# Tuning a minibinder against a Fic family protein

The starting design was an 88-residue minibinder set against a Fic family protein from the Mycoplasma mycoides group. All structures and binding effects here were computed, and only experiments could confirm them.

Target sequence: MTELLNDNLKLNIKIIKDLHYFVLKSKKLNAGVFRKIPVSILNSVHTPVQPYLIEPKLEQLLEDYFNSNDHIIKKIAKFHFESIHPFIDGNGRTGRLLINYQLMRNGYYPIDIKFENRNLYYQAFDDYHQKNDLSTMIKLIANFELLRLNFYIRTLKENNI

Starting binder sequence: MADEFVIDPEVIFEFLQKLDPEDRRRGLIVYTIVYTLPREFNSEAIQRAYKAMLKALKSKDPKAFVAAFKKLYKALKADNDDDDDDDD

Computed backbone of the complex, before any changes:
């Protein structure tokens, strides 16, 4: 198998905006559109970037991601979409979509970060910003990938595959 | 709802090539959305189209896949549920 997705599926700003559009299309003025105002993240000491920096920071984040030789789980964990916080609303949903988009593009099973587990996701975000500690996010993604793989293995055994 | 059916990502990408070029991005996007956010995108129309898409992928039926993708995309465009409370 070669690169089936060399065309227009490589992650870029348009794909990020399209994912957000579906998350928030009922709010048409904001769907798929970067915020124009400064914002804060509730219960976080991290201040999202100023609006004029959103696009340059996302472009740099994408460049660093694609130029990195790290293992894909570490690369995804270093992809700090939430640190930029580009939209008025829907950043959490979009961030989870981006994790799965990137996992699937690299042949990994998408993970299931259920609503009841979103606190683990936000704790990993805080550990990075407060402690410069990526290990919580790496462990989160890796553990959910293992859960999905184990589910797949059970499904194959039950179907004699 | 919990995904009871796991598909090898390479199979998904093989079938995305069956879509017209302008729809390949849309196909990956709608699949990713329904897989990742099943609580938010769970109308009966969405669930039927998504299940039909999974069935087409398992049976390797390209015509069924294209038909299911078109229904899923249409159903997602009609749905505006955004009840993810952890955003901002």

The binder's second helix lay across a largely hydrophobic target surface that included L19, F22, L97, Y101 and M104. On one flank, the binder's opening loop and first helix met target R105, Y109 and R148. On the other, its fourth helix covered target F22, while acidic loop residues paired with target R93. Each round compared one binder mutation with the incumbent, the best design so far.

## Round 1: R26L

Binder R26, in the second helix, had no stable contact with the target. With leucine there, the design was far less likely to bind, by the model. No reliable pose emerged, and the contacts did not explain the loss.

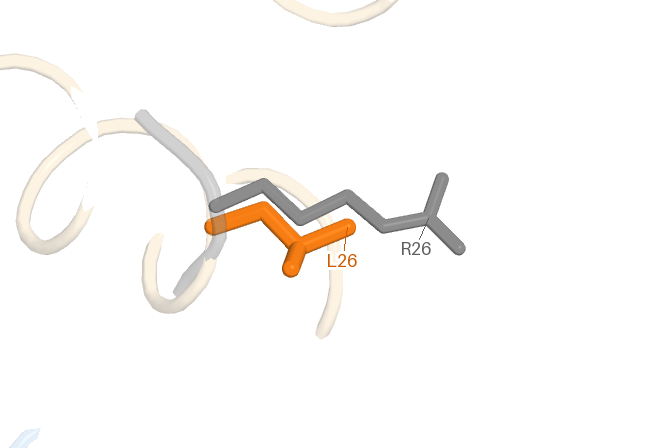
R26L is shown with the old side chain gray and the new one orange; target residues, blue in other close-ups, are too distant to be drawn. Only one of the repeated predictions is pictured each time, with dashes for its possible hydrogen bonds; only those that persist from model to model count as bonds in the text.

## Round 2: A78V

Valine replaced binder A78, a fourth-helix residue without a lasting target contact. The variant was predicted to bind far worse. V78 found no partner either, while binder P21 gained contact with target N8 and binder P9 left target G107. Valine's branched side chain suits helices less well than alanine's, so it may have disturbed the fold.

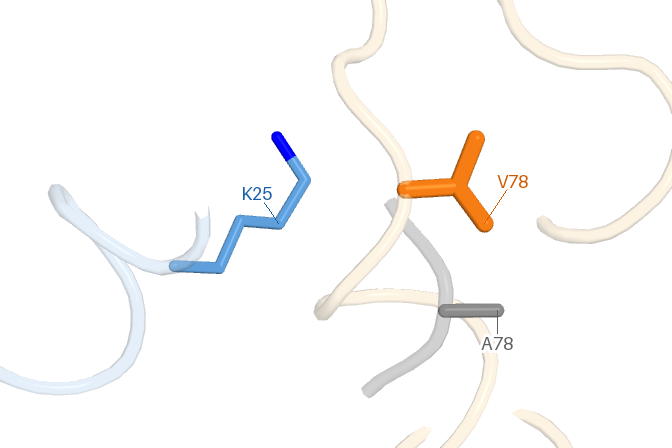
A78V is shown with target K25.

## Round 3: Y31Q

Binder Y31, in the second helix, rested against target M104. Changing it to glutamine was expected to reduce affinity sharply. The binder could no longer be placed with confidence. The aromatic ring probably offered methionine a broad packing surface that a flexible amide could not supply.

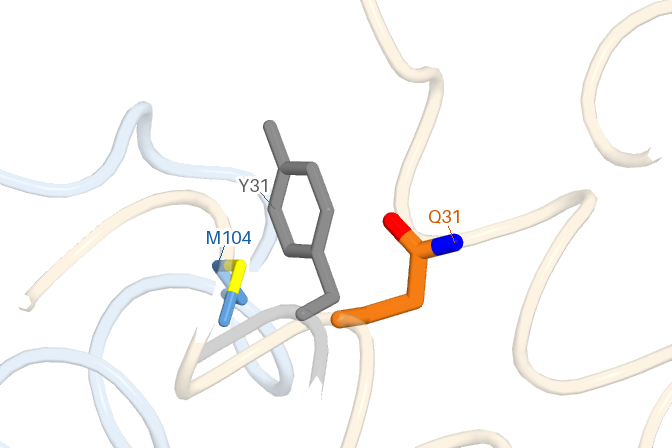
Y31Q appears beside target M104.

## Round 4: L37V

In the loop after the second helix, binder L37 touched target R93 and L97. The valine variant was far inferior by the score and had no dependable pose. Although both residues are hydrophobic, valine is shorter and may have failed to reach this patch.

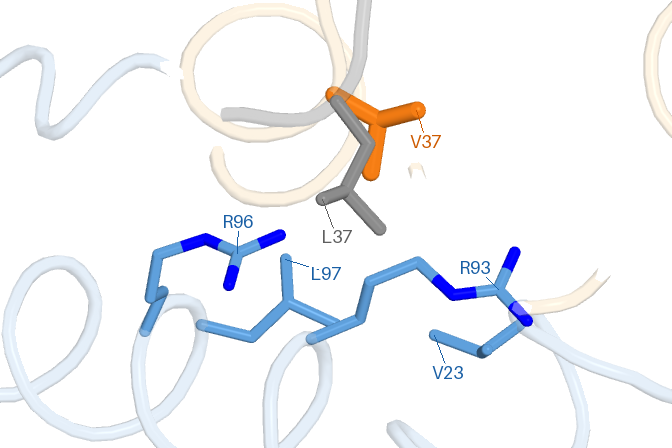
L37V is shown among target V23, R93, R96 and L97.

## Round 5: L76S

Binder L76 lay against target F22 from the fourth helix. With serine in its place, the design was predicted to bind much more weakly. Its placement became uncertain, plausibly because a small polar residue removed hydrophobic cover from the target's ring.

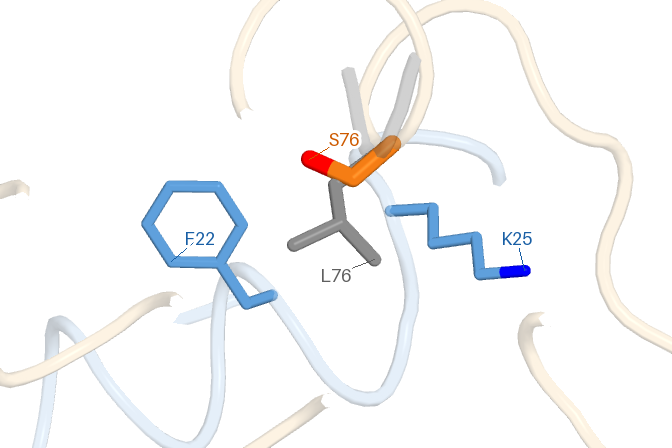
L76S appears with target F22 and K25.

## Round 6: E40N

Binder loop residue E40 formed a salt bridge with target R93. Substituting neutral asparagine was expected to reduce affinity. N40 held no steady contact, and binder D85 paired with the arginine instead. Binder I33 also lost target L97, and binder Y35 lost its hydrogen bonds, suggesting that the original bridge helped seat the neighboring helix.

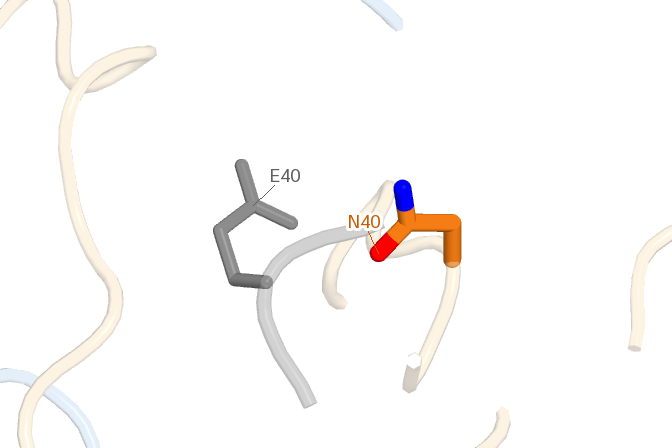
E40N is shown with the old binder laid onto the new pose and no target residue near enough to draw.

## Round 7: E14R

This mutation reversed the charge of binder E14, a first-helix residue with no regular target partner. The result was inferior by the score. R14 also made no lasting contact, and binder V6 lost touch with target F151. These small changes left the cause unclear.

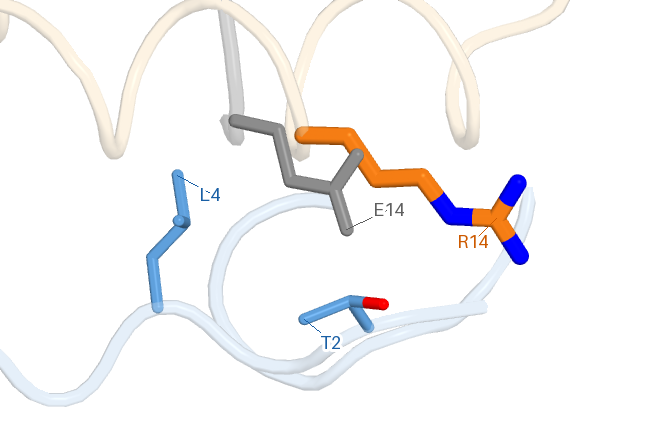
E14R is shown near target T2 and L4.

## Round 8: V6D

Binder V6, in the opening loop, nestled among target Y109, R148, F151 and Y152. The aspartate variant was predicted to bind worse. D6 formed a salt bridge with target R148 but gave up the aromatic neighbors, and nearby contacts rearranged. The charge pair apparently did not repay the lost hydrophobic packing.

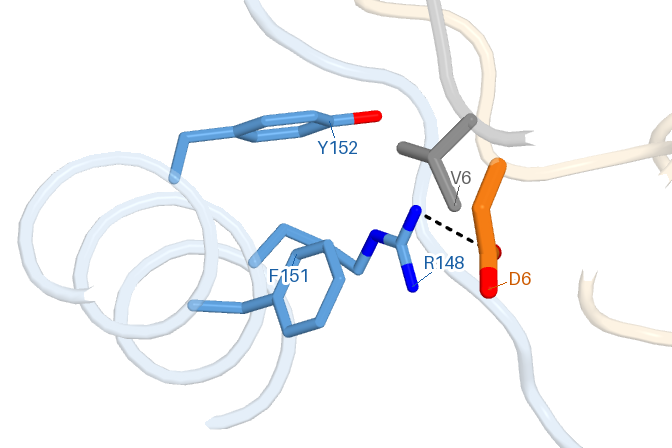
V6D appears with target R148, F151 and Y152, with the old binder laid onto the new pose.

## Round 9: N80R

Arginine replaced binder N80, which touched target S26 from the fourth helix. Predicted binding was about the same, and the incumbent stayed. R80 hydrogen-bonded to the backbone of target Y21 and K25 and packed against both, as well as target F22. Binder D79 gained a salt bridge to target K25, but binder E40 lost its own to target R93, so gains and losses may have cancelled.

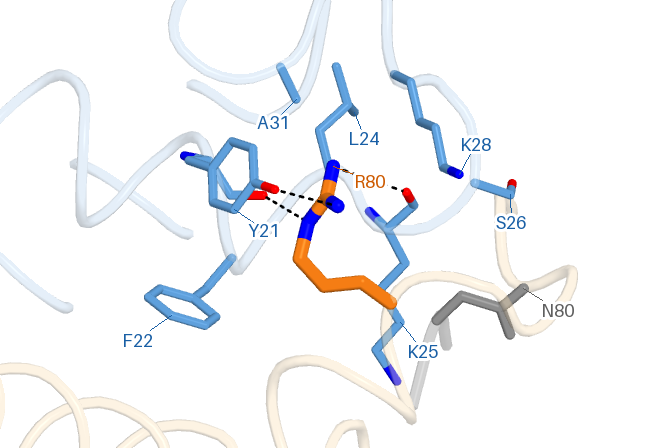
N80R is shown with target residues including Y21, F22, K25 and S26.

## Round 10: Y35F

Binder Y35, in the second helix, leaned on target P110 and hydrogen-bonded to its backbone and to target R148. Phenylalanine made the design less likely to bind, by the model. The ring still touched both residues, but without a hydroxyl it formed neither bond. That probably outweighed a new salt bridge between binder D86 and target R93.

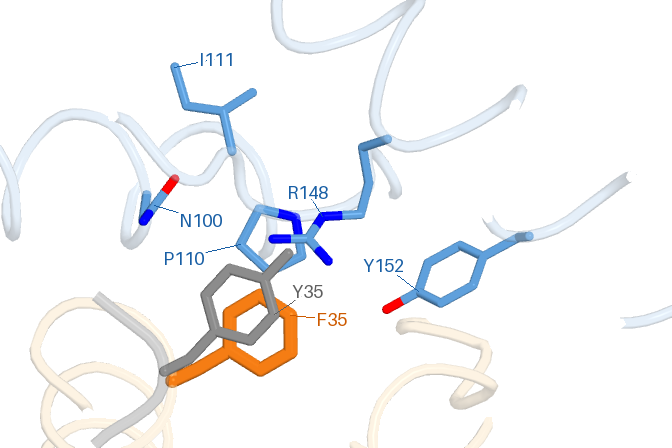
Y35F appears with target N100, P110, I111, R148 and Y152.

## Round 11: L28D

From the second helix, binder L28 contacted target L9 and Y101. Aspartate here was expected to reduce affinity greatly, and no trustworthy pose was found. Burying a charge among hydrophobic neighbors is costly, which likely accounted for the drop.

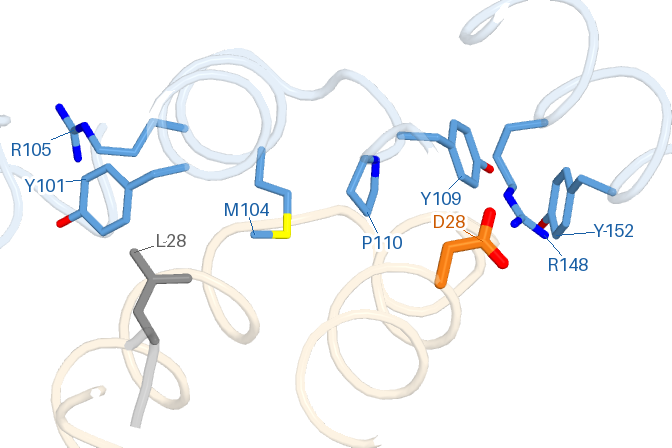
The L28D variant is laid onto the earlier design's pose, with target residues including Y101, M104 and R105.

## Round 12: V6F

Phenylalanine replaced binder V6 in its loop site against target Y109, R148, F151 and Y152. This design was predicted to bind more weakly. F6 touched target Y109, P110 and R148 but not F151 or Y152, and binder Y35 lost its bond to the target backbone. Taken with V6D, this suggested a site suited to a compact nonpolar residue.

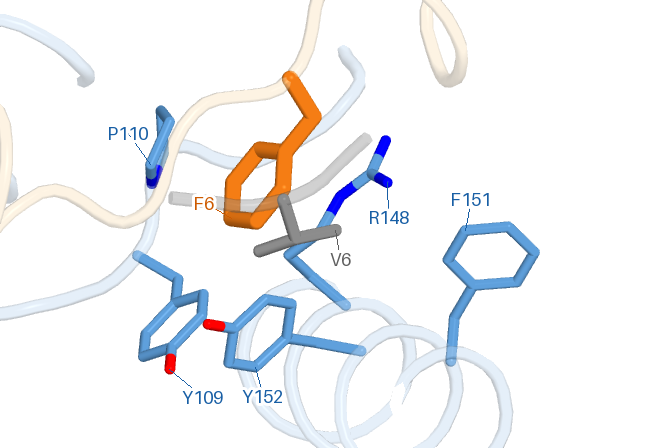
V6F is shown among target Y109, P110, R148, F151 and Y152.

## Round 13: Q17E

Binder Q17, in the first helix, only grazed target D7. The glutamate variant proved inferior by the score. E17 lay against target L5 instead. A negative charge near an aspartate and a leucine may have been unfavorable, though the contacts offered little evidence.

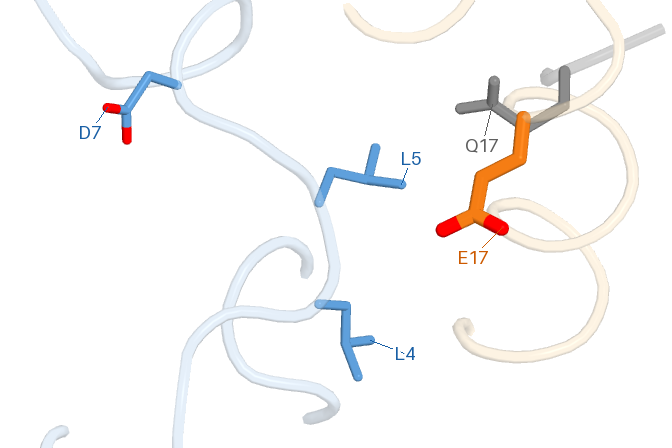
Q17E appears with target L4, L5 and D7.

## Round 14: F13H

Binder F13, in the first helix, packed against target L4, M104 and R105. With histidine there, the design was predicted to bind more tightly and became the incumbent. H13 kept contact with target R105 and hydrogen-bonded to the backbone of target M104. Binder I12 and L28 gained contact with that methionine as binder T32 lost it, and binder D3 paired with target R148. Histidine probably helped by retaining a flat ring while adding a partner for the backbone.

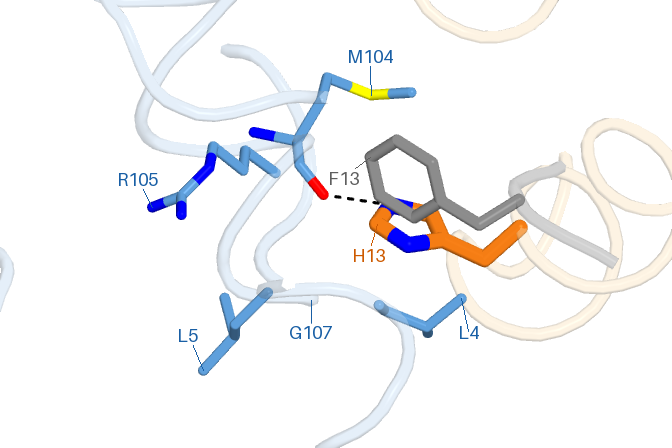
F13H is shown with target L4, L5, M104, R105 and G107.

## Round 15: L28Q

In the incumbent carrying F13H, binder L28 touched target L9, Y101, M104 and R105. The glutamine variant was predicted to bind far worse and was not kept. Q28 retained only target Y101, and the recently gained contacts of binder D3 and I12 disappeared. Since neutral glutamine and charged aspartate both fared badly, losing hydrophobic packing seemed the shared cause.

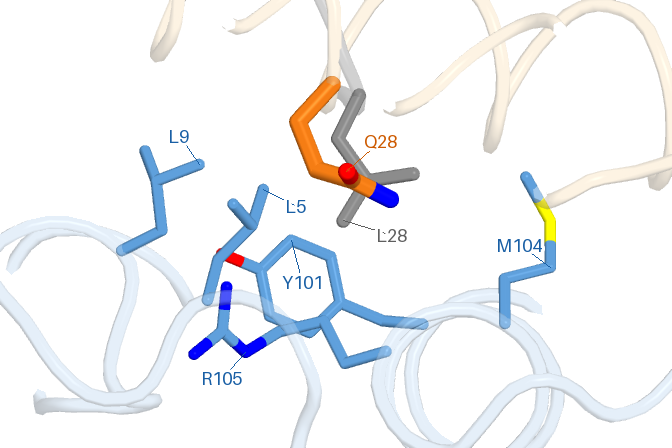
L28Q appears among target L5, L9, Y101, M104 and R105.

## Round 16: L37F

Again on the F13H background, phenylalanine replaced binder L37, the loop residue against target R93 and L97. The mutation was expected to enhance affinity and was carried forward. F37 kept both partners and also reached target R96, which binder T36 ceased to touch. Binder D3 lost its salt bridge to target R148. Together with L37V, the result suggested that this patch rewarded a larger hydrophobic side chain.

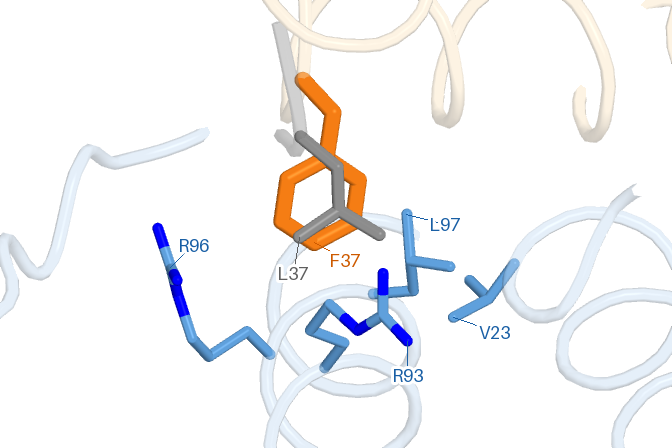
L37F is shown with target V23, R93, R96 and L97.

## The final design and what the target favors

The best design combined F13H and L37F and was predicted to bind far better than the start, with a confidently modelled interface.

Final binder sequence: MADEFVIDPEVIHEFLQKLDPEDRRRGLIVYTIVYTFPREFNSEAIQRAYKAMLKALKSKDPKAFVAAFKKLYKALKADNDDDDDDDD

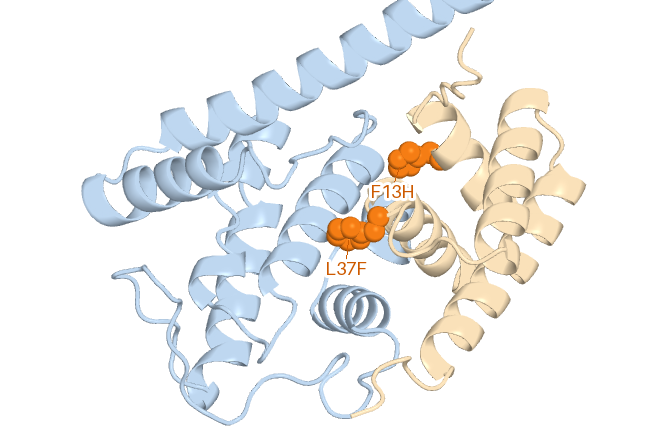
The final complex is shown with the target pale blue, the binder pale orange and the side chains changed by F13H and L37F as orange spheres.

The predictions favored a hydrophobic center, with binder L28 against target L9, Y101 and M104, binder Y31 on target M104, and binder L76 on target F22. Size preferences were local: binder position 37 did best with an aromatic ring against target R93, R96 and L97, whereas position 6 did best with compact valine beside target Y109 and Y152.

Around that center, they favored specific polar groups: binder H13 bonding to the backbone of target M104 and R105, the hydroxyl of binder Y35 reaching target P110 and R148, and acidic binder E40 facing target R93.

They argued against polar replacements at binder positions 28, 31 and 76, a shorter residue at 37, and an acid or bulky ring at 6. Extra contacts alone, as with N80R, did not ensure a predicted gain. Nor were binder positions without target contacts free to change, since the mutations at 14, 26 and 78 all lowered predicted binding.